# Nanobody swaps against aspartate 1-decarboxylase

Target, bacterial aspartate 1-decarboxylase: MAYRKMLKSKIHRACVTQADLDYEGSITISPELLKAANILPYEAVNVWNITAGTRFETYAITGEKGSTDICVNGAAAHLVTPGDLVIIASFTQILEEDCAAHEPTVVFVDQFNRLKEIRPERIGVKNKIPCSA

Starting binder, a 119-residue nanobody: EVQLVESGGGLVQPGRSLTLSCAASGFISRYNLMGWYRQAPGKQRELVAAIIVGYTKYADSVKGRFTISRDNAKNSIYLQMNSLRPEDTALYYCARSETYGLDSPPDYWGQGTQVTVSS

Folding the sequences together gives this model.
Amino acid sequence: MAYRKMLKSKIHRACVTQADLDYEGSITISPELLKAANILPYEAVNVWNITAGTRFETYAITGEKGSTDICVNGAAAHLVTPGDLVIIASFTQILEEDCAAHEPTVVFVDQFNRLKEIRPERIGVKNKIPCSA
Amino acid sequence: EVQLVESGGGLVQPGRSLTLSCAASGFISRYNLMGWYRQAPGKQRELVAAIIVGYTKYADSVKGRFTISRDNAKNSIYLQMNSLRPEDTALYYCARSETYGLDSPPDYWGQGTQVTVSS
Repeated sequence: MAYRKMLKSKIHRACVTQADLDYEGSITISPELLKAANILPYEAVNVWNITAGTRFETYAITGEKGSTDICVNGAAAHLVTPGDLVIIASFTQILEEDCAAHEPTVVFVDQFNRLKEIRPERIGVKNKIPCSA
Repeated sequence: EVQLVESGGGLVQPGRSLTLSCAASGFISRYNLMGWYRQAPGKQRELVAAIIVGYTKYADSVKGRFTISRDNAKNSIYLQMNSLRPEDTALYYCARSETYGLDSPPDYWGQGTQVTVSS
């Protein structure tokens, strides 16, 4: 019996609204986005900063209901600037024989971090650029 | 073609519960946005509850009293309505959207099932 670490969900291109060095390390995300992405409070997440090119692992904490804030707390606040676009990804362990049926969830937000779309991860890259010889 | 058939409506006393069911004739994916809408006499149709994947959304007037759920094996969605009030009296519709947007209007509607809450 073998497990593989598989993408479970991602929140795509969310905007960091606050970076707060005075809190313990975490990322604050609204309960609506956490629910849509199937991320529990205190669940480990990876944050991939599209704008700055940095990445880090932290854990989610629940923001206020209806809030549009995405706040990076603690030492990781050095790795973001408010206005940066990030991907917040969660992973899970899937039995190898179940991996073919596994379908990660992608959560899209608008420019104010409000939930816009929930769909399965798509396969493939459209505008392929060949590697240089 | 998708057909949606509601059932479970009826006359109930205030404070009681009722469960609505919606059976779909075609396959429904967990990524199909499914919803319950209602229309009272003389009013516009309004969203009551919606579900996509594990995410649920409710109208403020029913939050805490109503619960939407889905059973993909039975190709069905449900609306559990607790603590019913006279203002919940309406024709209740099941609806399905083909797109992934949470604000997308439904593409398919059922014929509706009547819920009447009175003494």

The site on the target joins a helical stretch, Glu32 to Ala37, with the segments Glu103 to Thr105 and Leu115 to Pro120. Numbering is sequential along each chain and follows no antibody scheme.

At the start, the binder's CDR1 loop places Arg30 and Tyr31 by target Glu103. In CDR2, Ile52, Val53 and Tyr55 gather around target Ile118, while Tyr100 and Leu102 of CDR3 lie along target residues 115 to 120. All structures, gains and losses described here are computed estimates rather than measurements.

## Trial 1: glycine 54 to tryptophan, tyrosine 55 to methionine

The predicted binding outlook for this CDR2 pair is negative. Binder Gly54 only grazes target Lys35, but Tyr55 rests against target Ala36, Leu115 and Ile118. The variant cannot be placed reliably, and either the added bulk or the lost ring could be responsible.

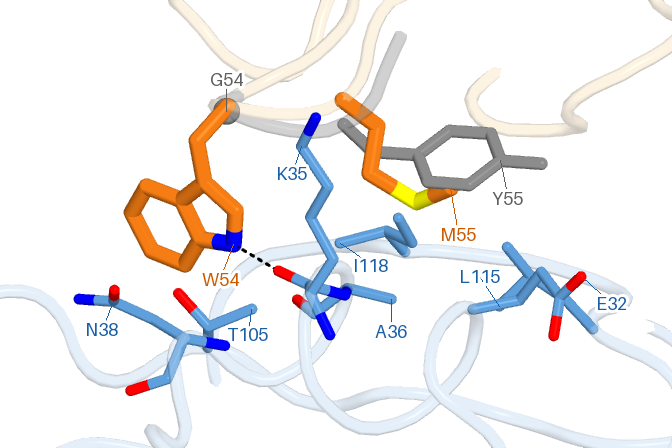
Glycine 54 to tryptophan and tyrosine 55 to methionine, with old side chains gray, new ones orange, and target residues including Lys35, Ala36 and Ile118 blue. The close-ups each come from a single predicted structure, whose polar contacts are dashed; the description keeps to bonds found in a majority of the models.

## Trial 2: tyrosine 100 to valine

With valine at 100, the binder is predicted to hold the target less avidly. The CDR3 tyrosine spans target Glu117, Arg119 and Pro120. Valine is probably too short to cover them, though there is no dependable structure to confirm this.

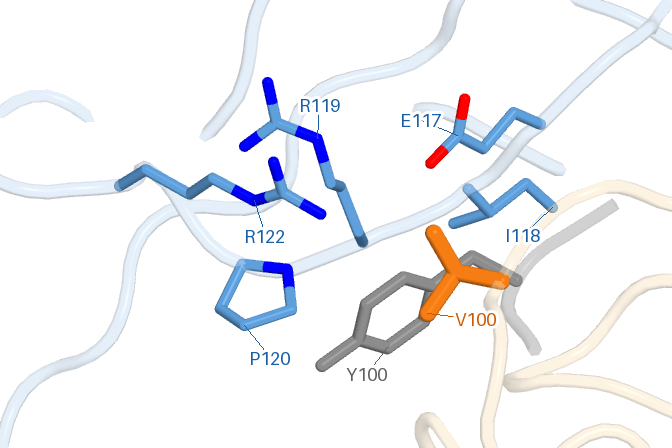
Tyrosine 100 to valine, beside target Glu117 to Pro120.

## Trial 3: glycine 54 to serine

Swapping in serine at 54 is expected to make a stronger binder. Where glycine only brushes target Lys35, serine forms a hydrogen bond to its backbone, plausibly securing CDR2 with little added bulk. Ser54 joins the baseline, the best design so far.

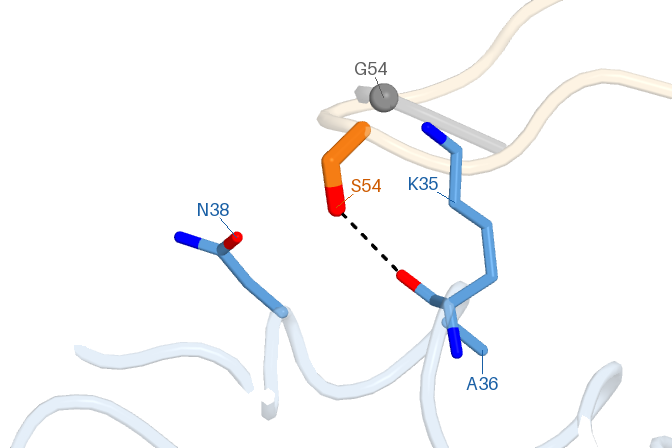
Glycine 54 to serine, near target Lys35, Ala36 and Asn38.

## Trial 4: tyrosine 100 to methionine

For methionine at 100, the computed binding outlook is strongly negative. No trustworthy pose emerges, but a flexible chain may be a poor substitute for a flat ring against target Glu117, Arg119 and Pro120.

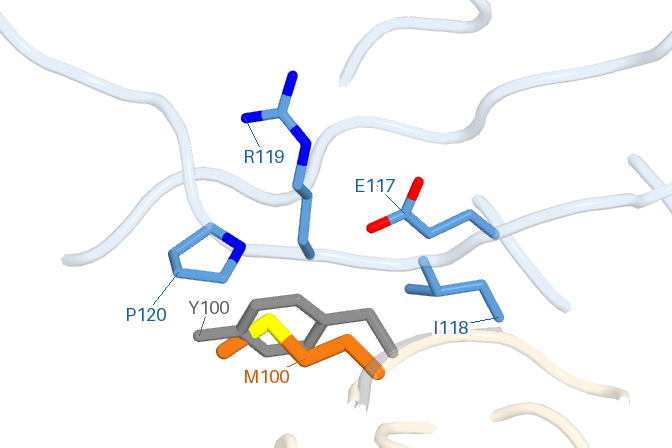
Tyrosine 100 to methionine, beside target Glu117 to Pro120.

## Trial 5: serine 54 to glutamate, tyrosine 55 to glutamine

With glutamate and glutamine here, the binder is expected to bind far less avidly. The swaps remove both the serine bonded to target Lys35 and the ring covering target Ala36, Leu115 and Ile118. Polar glutamine probably suits that nonpolar patch poorly, but the new contacts are uncertain and the two effects cannot be separated.

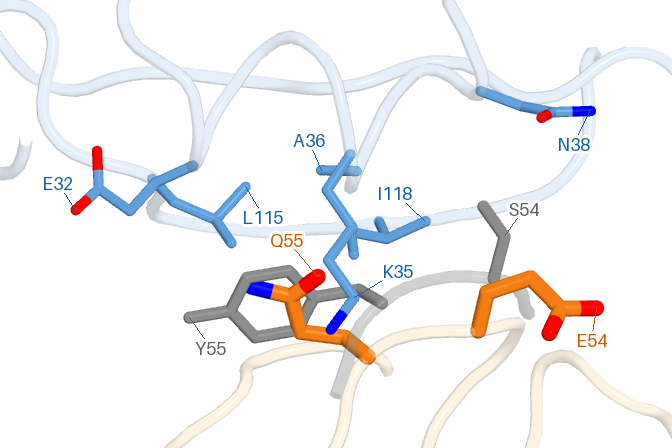
Serine 54 to glutamate and tyrosine 55 to glutamine, near target Lys35, Ala36 and Leu115.

## Trial 6: serine 54 to arginine, tyrosine 100 to glutamate

Swapping in these two charged residues leaves a much weaker predicted binder, with no reliable pose. Arginine could be repelled by target Lys35, the serine's partner, while glutamate trades aromatic packing for a negative charge near target Glu117. Either may contribute.

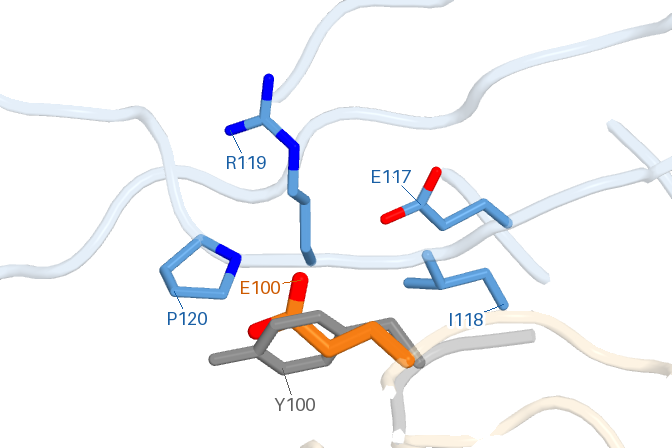
Tyrosine 100 to glutamate, beside target Glu117 to Pro120.

## Trial 7: tyrosine 31 to phenylalanine

The modelled binding outlook for phenylalanine at 31 is positive. In the baseline, this CDR1 tyrosine hydrogen-bonds to target Thr105 and the backbone of Glu103 and Pro104. Phenylalanine gives up those bonds but still lies against target Glu103, Thr105, Arg119 and Pro120. The hydroxyl's bonds may not repay the cost of removing it from water. Phe31 is carried forward with Ser54.

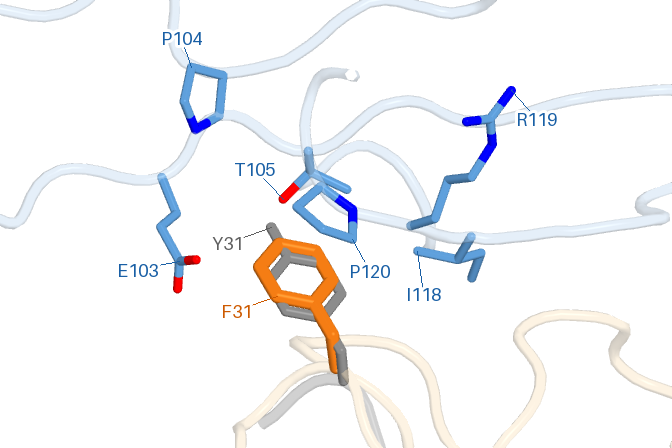
Tyrosine 31 to phenylalanine, among target Glu103, Thr105, Arg119 and Pro120.

## Trial 8: leucine 102 to tyrosine

With tyrosine at 102, the binder is predicted to grip less tightly. The CDR3 leucine contacts target Leu115 and Lys116 and pairs its backbone with that of Lys116. Tyrosine keeps the packing but bonds to the backbone of target Leu115 instead, and binder Tyr100 loses touch with target Ile118. The larger residue seems to shift the loop.

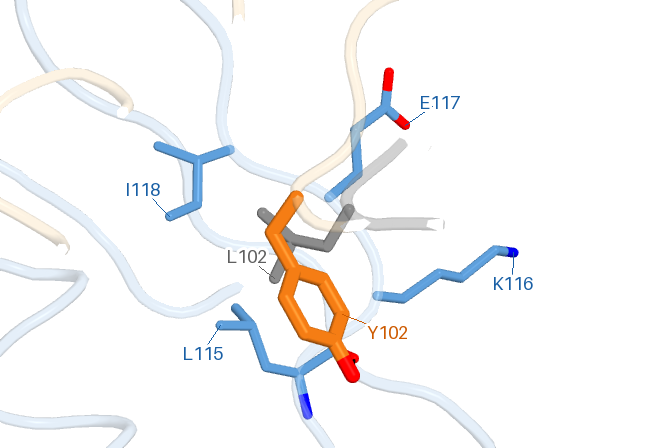
Leucine 102 to tyrosine, along target Leu115 to Ile118.

## Trial 9: phenylalanine 31 to methionine, tyrosine 55 to tryptophan

Swapping in this pair is expected to weaken binding greatly. Methionine removes the ring against target Arg119 and Pro120. Tryptophan replaces a tyrosine that, in the current baseline, also touches and hydrogen-bonds to target Glu32. The variant has no credible pose, and neither swap can be singled out.

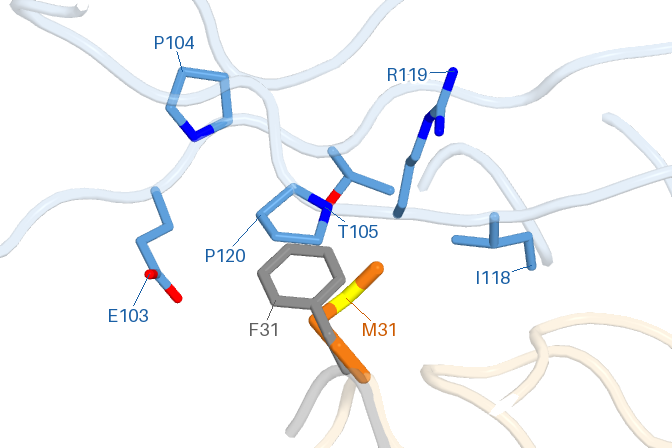
Phenylalanine 31 to methionine, among target Glu103, Thr105, Arg119 and Pro120.

## Trial 10: tyrosine 55 to glycine

Glycine at 55 has a sharply negative predicted binding outlook. No side chain remains to reach target Glu32 or cover Ala36, Leu115 and Ile118, and the loop may also loosen. Although the variant's placement is uncertain, this single swap suggests that the tyrosine matters on its own.

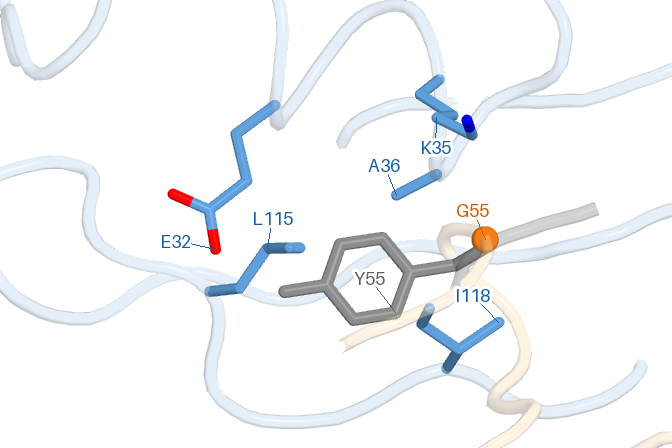
Tyrosine 55 to glycine, overlaid on the earlier design's pose, near target Glu32, Ala36, Leu115 and Ile118.

## Trial 11: phenylalanine 31 to isoleucine, threonine 56 to glutamine

With these two swaps, the binder is modelled as binding far less avidly. Branched isoleucine may fit poorly where the ring meets target Thr105 and Pro120, whereas binder Thr56 only skims target Lys35. That makes position 31 the likelier cause, but the swaps are not tested apart and no pose is dependable.

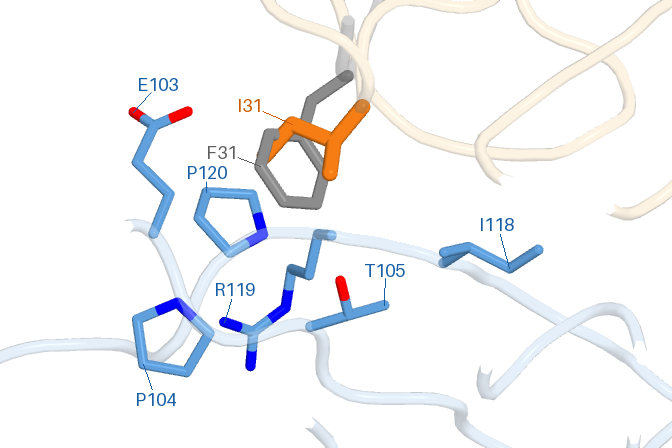
Phenylalanine 31 to isoleucine, among target Glu103, Thr105, Arg119 and Pro120.

## Trial 12: tyrosine 100 to leucine

Swapping in leucine at 100 is predicted to leave a far weaker binder. The baseline tyrosine covers target Glu117 through Pro120, while leucine reaches only Arg119. Binder Arg30 gains a hydrogen bond to target Thr105, and binder Val53 settles against target Ile118, but these apparently do not compensate.

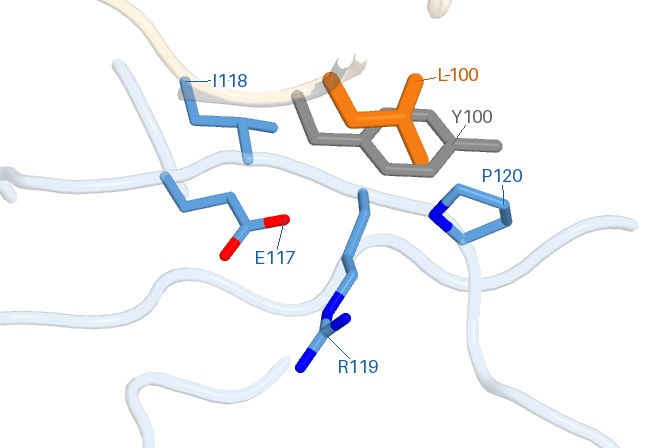
Tyrosine 100 to leucine, beside target Glu117 to Pro120.

## Trial 13: tyrosine 100 to asparagine

For asparagine at 100, the expected binding outlook is negative. It keeps contact with target Glu117 and Arg119 but loses Ile118 and Pro120, although binder Val53 picks up target Ile118. The setback is smaller than with leucine or methionine, suggesting that hydrophobicity alone is not what this position needs.

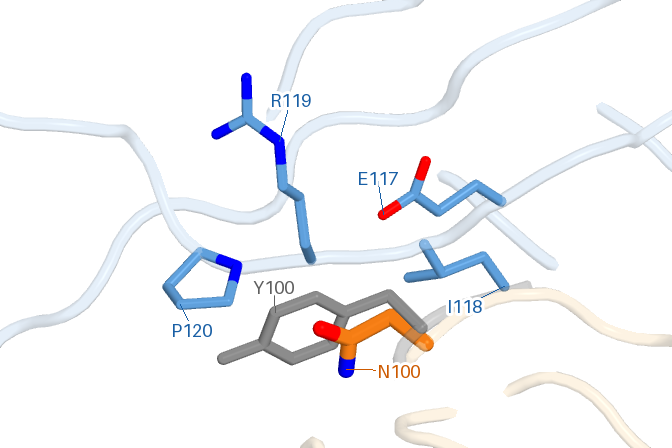
Tyrosine 100 to asparagine, beside target Glu117 to Pro120.

## Trial 14: valine 53 to alanine, threonine 56 to aspartate

With alanine and aspartate in CDR2, the binder is predicted to bind more avidly. Asp56 turns a glancing contact with target Lys35 into a salt bridge. Ala53, like the baseline valine, hardly reaches target Thr105 and Ile118, while binder Leu102 gains contact with Ile118. The charge pair is a plausible explanation, but neither swap is tested alone. Both enter the baseline.

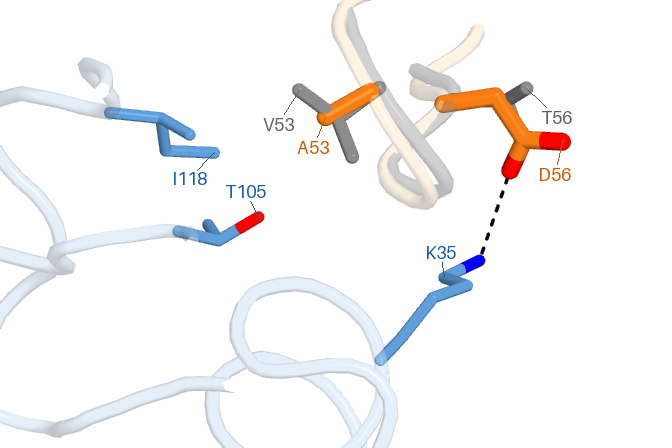
Valine 53 to alanine and threonine 56 to aspartate, near target Lys35, Thr105 and Ile118.

## Trial 15: tyrosine 55 to aspartate

Swapping in aspartate at 55 is expected to give a much weaker binder. It still touches target Ala36 and Ile118 but loses Leu115 and Glu32, hydrogen bond included. Binder Tyr100 also slips off target Ile118. A short acid probably sits badly on a nonpolar patch beside another acid.

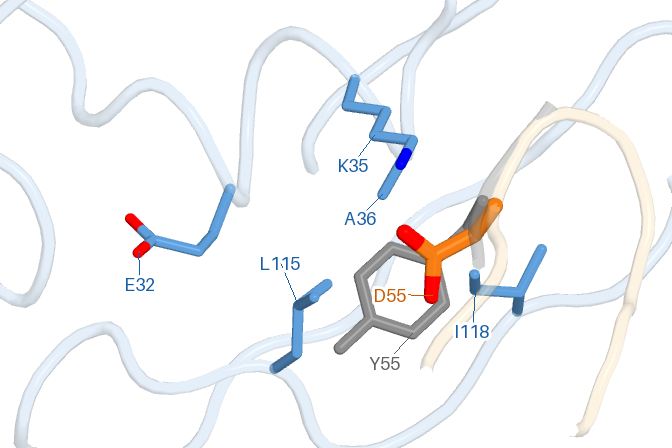
Tyrosine 55 to aspartate, near target Glu32, Ala36, Leu115 and Ile118.

## The resulting design: Phe31, Ala53, Ser54 and Asp56

The best design overall: EVQLVESGGGLVQPGRSLTLSCAASGFISRFNLMGWYRQAPGKQRELVAAIIASYDKYADSVKGRFTISRDNAKNSIYLQMNSLRPEDTALYYCARSETYGLDSPPDYWGQGTQVTVSS

Its predicted binding is far better than that of the start, and its interface is modelled with moderate confidence.

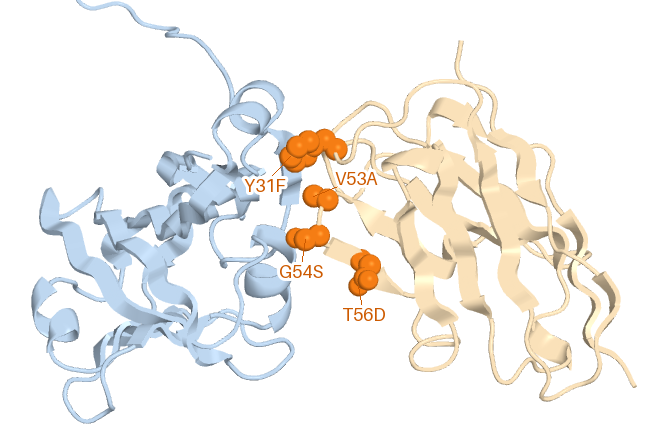
The whole final complex, with the target pale blue, the binder pale orange and side chains that differ from the start as orange spheres.

## What this target wants

The predictions favor an aromatic residue in each binder loop. Phenylalanine at 31 fits against target Glu103, Thr105, Arg119 and Pro120 without needing a hydroxyl. Tyrosine at 55 covers target Ala36, Leu115 and Ile118 while bonding to Glu32. Tyrosine at 100 joins leucine at 102 along target Leu115 to Pro120, where both make backbone hydrogen bonds.

Around target Lys35, the predictions favor small polar partners: serine at 54 for the backbone, and aspartate at 56, tested only with alanine at 53, for the charge. They argue against nonaromatic residues at 55 and 100 and against tyrosine at 102. Bulky or charged residues at 54, aliphatic ones at 31 and tryptophan at 55 also look unfavorable, though that evidence comes only from paired swaps.